# Substitutions in a nanobody modelled against a THUMP domain

The target was the THUMP domain of the tRNA sulfurtransferase from Pseudomonas aeruginosa. Its site spanned helices and adjoining loops, where aromatic side chains lay among charged ones.

Target sequence: REMIERLTCTPGIGHFLEVHEYPLGDFDDILAKCKAHFGDQLAGKTFAVRCKRAGKHAFTSMEVERYVGSGLRRECGAAGIDLKQPEVEVRMEIRLDRLFVIHRQ

Starting nanobody (VHH) sequence: EVQLVESGGGLVQPGGSLRLSCAASGFSFRGNIMSWVRQAPGKGLEWIGVILVFGDTDYNPSLKSLVTISRDNSKNTLYLQMNSLRAEDTATYYCARLRLYGYYGDLRGLDIWGQGTTVTVSS

All structures and binding effects described here were predicted by computation, and none was measured experimentally. Numbering is sequential along each chain and follows no antibody scheme.

Initially, the binder's CDR1 hydrogen-bonded to target D26, F27, D28 and Y67, and CDR2 rested on target F27, R66 and Y67. CDR3 lay along the target's K56 to F59 loop and reached neighbouring segments. Each mutant was made from and compared with the working design, the best sequence up to that point.

(1) Replacing L with H at position 100 in CDR3 was predicted to diminish binding greatly. The leucine had nestled against target D26, F27 and F59, with a backbone hydrogen bond to target A58. The mutant could not be placed reliably, suggesting that a polar ring suited this aromatic patch poorly.

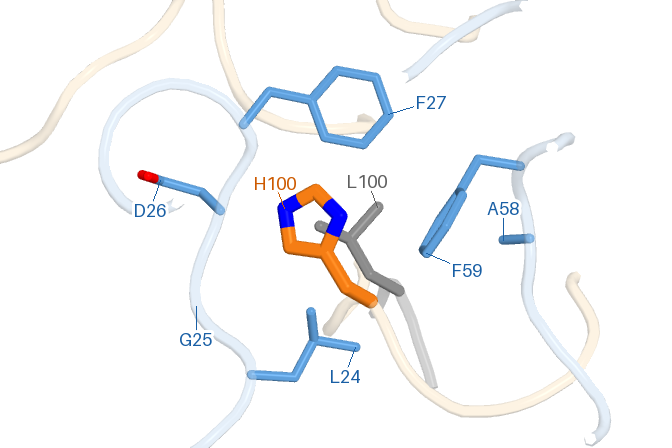
L to H at position 100 is shown near target D26, F27, A58 and F59, with the old side chain gray, the new one orange and target residues blue. Only one of the repeated predictions is pictured each time, with dashes for its possible hydrogen bonds; the description keeps to bonds found in a majority of the models.

(2) With L to K at position 52, F to E at 54, L to N at 98 and L to K at 100, computed binding went down sharply. Binder F54 had contacted target R66 and Y67, and binder L98 had met target A58. No dependable complex emerged, perhaps because four hydrophobic side chains in CDR2 and CDR3 became polar or charged.

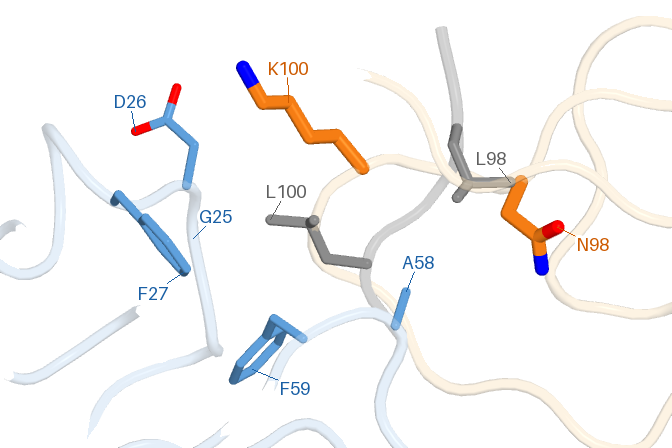
L to K at position 100 and L to N at 98 are shown with target F27, A58 and F59.

(3) G to A at position 31 in CDR1 was expected to reduce affinity markedly. The glycine had formed a backbone hydrogen bond with target F27, whereas the mutant's placement was uncertain. That close approach may have left no room for a methyl group.

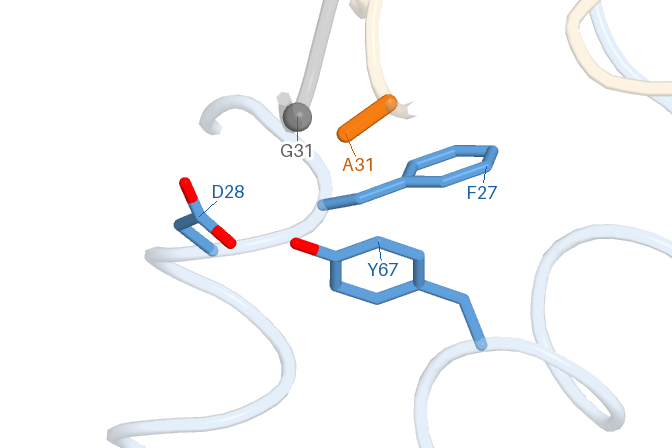
G to A at position 31 appears beside target F27, D28 and Y67.

(4) Combining G to I at position 31, V to I at 53, F to V at 54 and L to N at 100 was predicted to diminish binding severely. Binder G31, V53 and L100 had all met target F27. Disturbing them together may explain why no convincing arrangement was found.

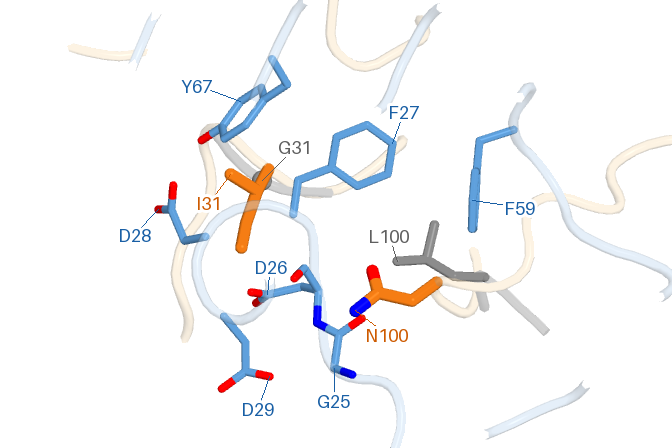
L to N at position 100 and G to I at 31 are overlaid on the earlier pose near target F27, F59 and Y67.

(5) After Y to G at position 103 in CDR3, computed binding went up substantially. Both residues only grazed target K56, but binder G102 gained a backbone hydrogen bond to target A58 and binder F54 reached target E63. Binder L98 and Y101 lost their packing on target A58 and H57, respectively. Glycine may have let the loop settle more favorably, and this mutant became the working design.

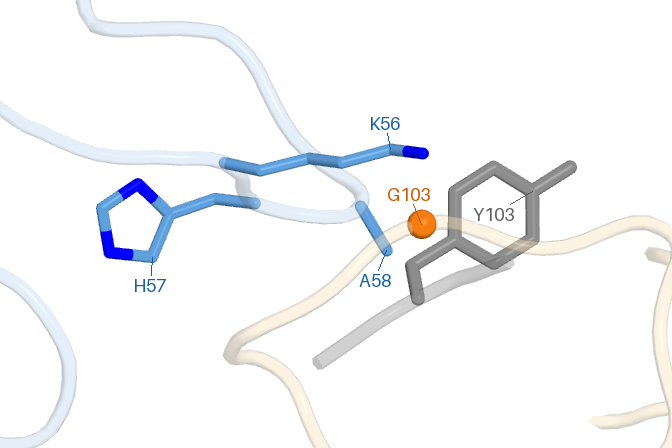
Y to G at position 103 is shown with target K56, H57 and A58.

(6) D to Y at position 58 in CDR2 left computed binding essentially unchanged. Neither residue touched the target consistently. Binder R30 no longer lay near the like-charged target R74, but this brought no evident benefit, and the substitution was not retained.

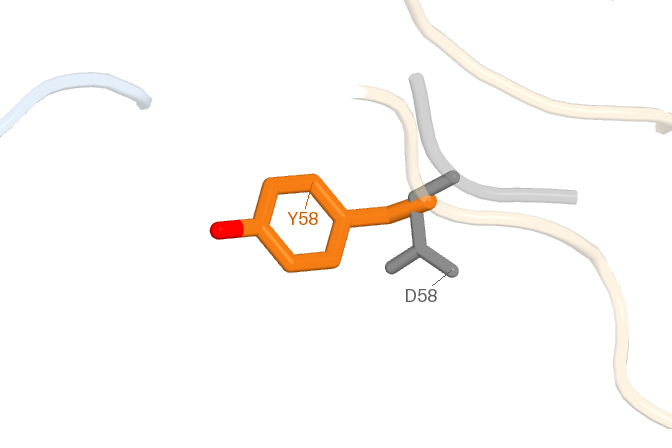
D to Y at position 58 is shown with no target residue close enough to draw.

(7) S to T at position 28, V to P at 53, L to G at 98 and L to P at 100 were together expected to reduce affinity greatly. The complex could not be modelled with confidence. Proline lacks an amide hydrogen and restricts the backbone, so it may have disrupted both the packing of binder position 100 and its bond to target A58.

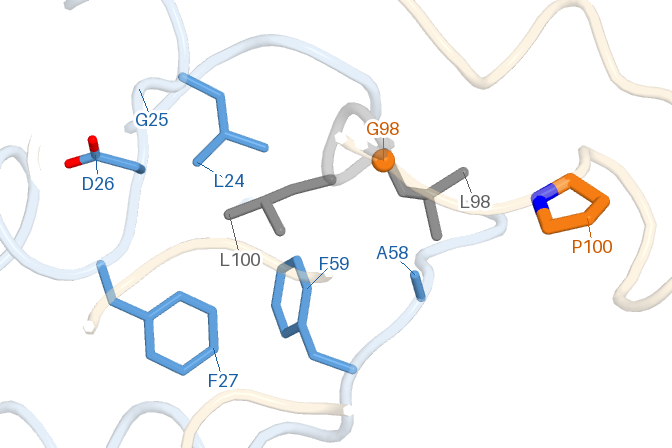
L to P at position 100 and L to G at 98 are overlaid on the earlier pose beside target F27, A58 and F59.

(8) Computed binding went down steeply with V to L at position 53, F to N at 54, L to V at 98 and L to I at 100. No reliable placement remained. Three substitutions preserved hydrophobicity, so the cause may have been their altered shapes or the loss of the binder ring that covered target E63, R66 and Y67.

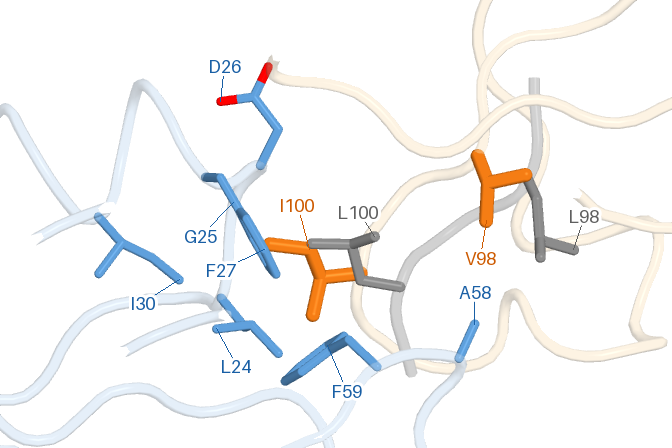
L to I at position 100 and L to V at 98 appear with target F27, A58 and F59.

(9) Y to W at position 104 in CDR3 was predicted to diminish binding considerably. Both rings rested on target A58, but binder G102 lost its backbone bond to that residue and binder F54 lost its packing on target E63. The larger ring may have displaced the loops.

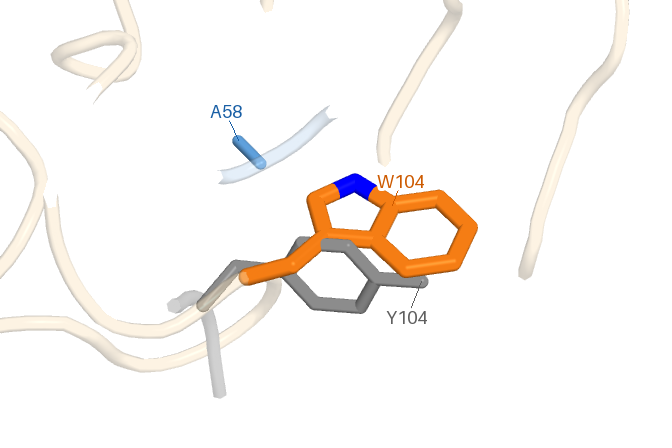
Y to W at position 104 is shown beside target A58.

(10) A large reduction in affinity was expected from R to I at position 99 in CDR3. The arginine had only brushed target A58, yet the mutant had no well-defined placement. Direct contacts did not explain this result.

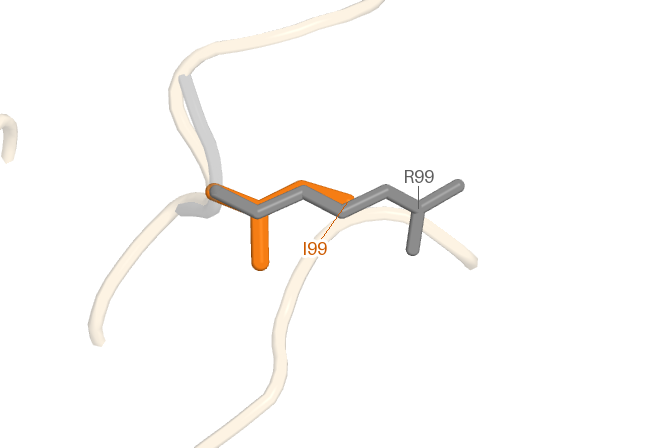
R to I at position 99 appears with no target residue near enough to draw.

(11) V to W at position 53, F to I at 54, L to V at 100 and G to Q at 102 sent computed binding far down. Binder G102 had made backbone bonds to target K56 and A58, while the other three residues supplied hydrophobic packing. The resulting complex was uncertain, possibly because both kinds of fit were disturbed.

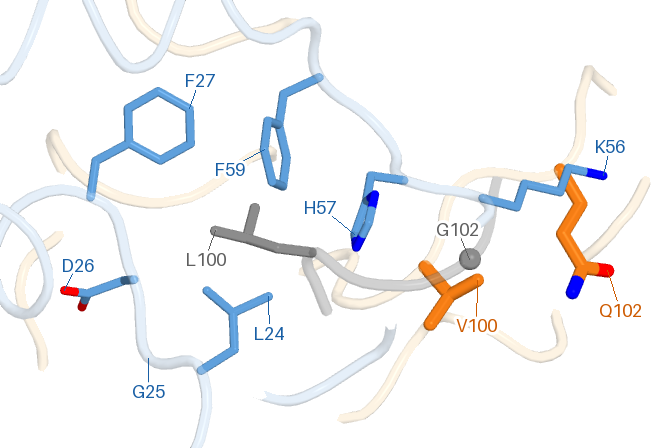
L to V at position 100 and G to Q at 102 are overlaid on the earlier pose near target F27, K56, H57 and F59.

(12) L to T at position 52 in CDR2 was predicted to boost binding. Like leucine, threonine only skimmed target E63. However, binder D56 no longer sat near that like charge, and binder L98, Y101 and Y104 gained packing on target A58, H57 and K56, respectively. These shifts apparently outweighed the lost bond between binder G102 and target A58, and the substitution was carried forward.

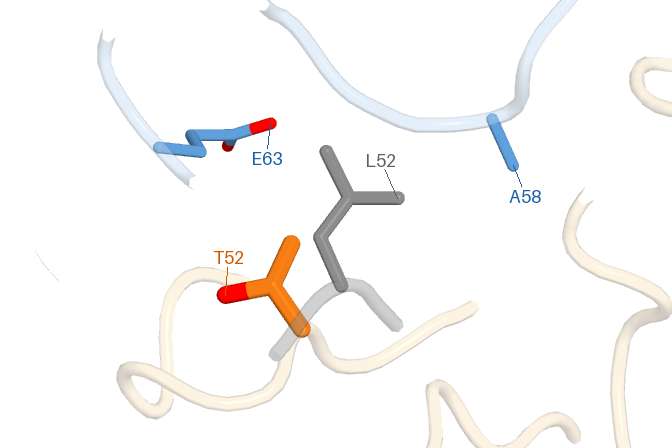
L to T at position 52 is shown with target A58 and E63.

(13) The mutant carrying S to V at position 28, R to W at 30, I to F at 33 and L to D at 100 was expected to have greatly reduced affinity. It could not be positioned reliably. The substitutions removed side chains that had hydrogen-bonded or paired with target D28 and introduced a carboxylate where leucine had met target D26 and F27, either of which could have been costly.

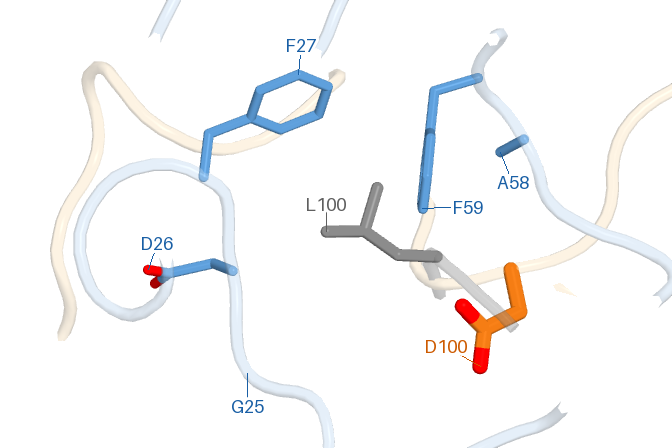
L to D at position 100 is overlaid on the earlier pose beside target D26, F27 and F59.

(14) D to N at position 56, D to Y at 58, Y to G at 101 and Y to P at 104 were jointly expected to enhance affinity. Binder N56 and T52 now hydrogen-bonded to target E63, plausibly because a neutral amide suited that acid better than aspartate had. Binder I33 gained packing on target F59, while binder Y58 made only glancing contact.

In CDR3, G101 gave up the tyrosine's packing on target K56, H57, L96 and D97, P104 packed only against target A58, and L98 lost its hold there. The salt bridge from binder R30 to target D28 also disappeared. All four substitutions entered the working design, although none could be credited individually.

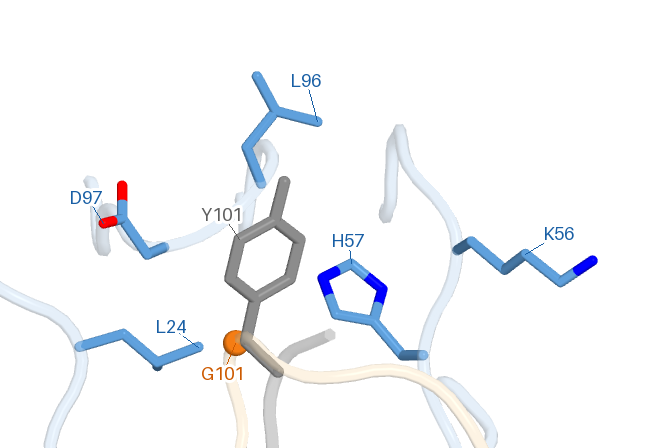
Y to G at position 101 appears with target L24, K56, H57, L96 and D97.

(15) With F to L at position 54, Y to F at 58, L to G at 100 and G to Q at 103, computed binding went down markedly. Binder L54 no longer packed against target Y67, and binder G100 lost the leucine's broad contact with target L24 through F27 and F59. New packing between binder Q103 and target K56 evidently did not compensate.

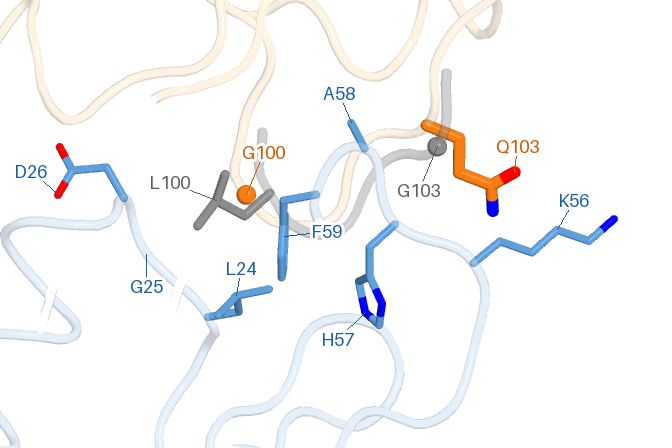
L to G at position 100 and G to Q at 103 are shown near target L24, D26, K56 and F59.

(16) V to Y at position 50 in CDR2 was predicted to leave binding about the same. Tyrosine pressed against target A58, which valine had scarcely reached, and binder P104 gained packing on target K56 and H57. The extra contacts offered no clear advantage, and the working design stood.

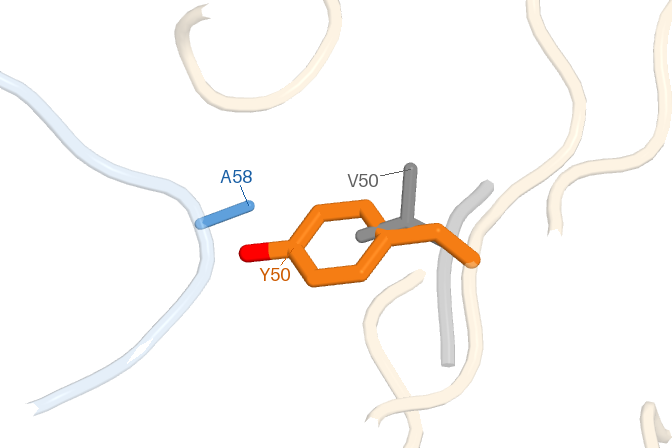
V to Y at position 50 appears beside target A58.

(17) S to T at position 28, F to L at 54, Y to F at 58 and G to M at 102 were predicted to diminish binding strongly. Binder T28 touched target D28 without serine's hydrogen bond, and binder L54 again lacked packing on target Y67. These losses may have outweighed a new backbone bond between binder M102 and target A58.

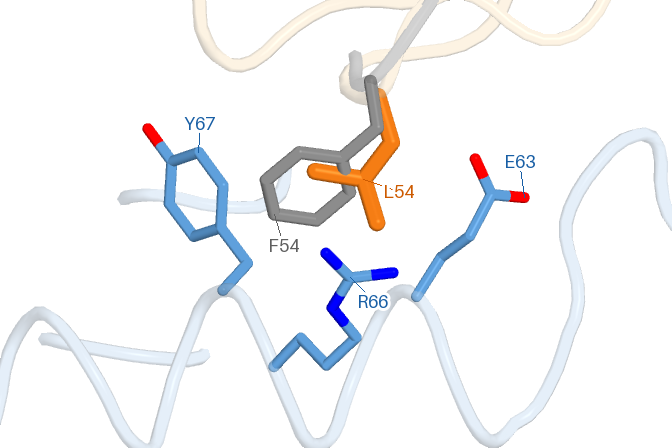
F to L at position 54 is shown with target E63, R66 and Y67.

(18) Computed binding held roughly steady after G to A at position 103. Alanine added packing on target K56, and binder P104 met target H57. A methyl group thus appeared tolerable at this CDR3 position, but the working design kept glycine.

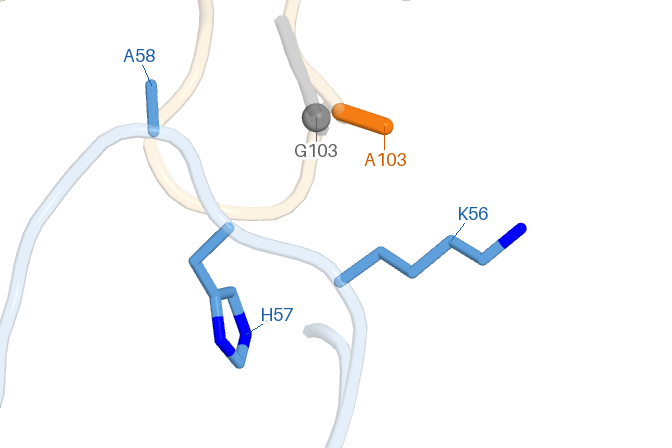
G to A at position 103 appears near target K56, H57 and A58.

The best design overall was mutant 14, whose predicted binding far exceeded that of the starting nanobody and whose interface was modelled with confidence. It carried L to T at position 52, D to N at 56, D to Y at 58, Y to G at 101, Y to G at 103 and Y to P at 104.

Final sequence: EVQLVESGGGLVQPGGSLRLSCAASGFSFRGNIMSWVRQAPGKGLEWIGVITVFGNTYYNPSLKSLVTISRDNSKNTLYLQMNSLRAEDTATYYCARLRLGGGPGDLRGLDIWGQGTTVTVSS

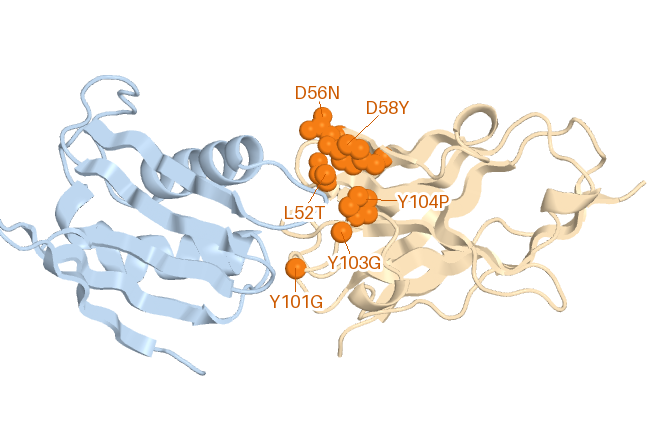
The whole final complex is shown with the target pale blue, the binder pale orange and side chains that differ from the start as orange spheres.

For this target, the predictions favored a hydrophobic centre bordered by hydrogen bonds. Binder L100 covered target L24 through F27 and F59, binder V53 met target F27 and Y67, and binder I33 met target A58 and F59. The aromatic binder F54 spanned target E63, R66 and Y67. Every mutant altering these positions fared far worse, although only position 100 was tested alone. At the border, the predictions favored binder G31 against the backbone of target F27 and neutral polar side chains facing the target's acids: binder S28 at D28, binder N32 at D26, and binder T52 and N56 at E63.

In CDR3, the predictions preferred a small residue at position 103 and the retention of R99. They argued against adding a side chain at binder position 31, placing tryptophan at 104, or giving up leucine at 100.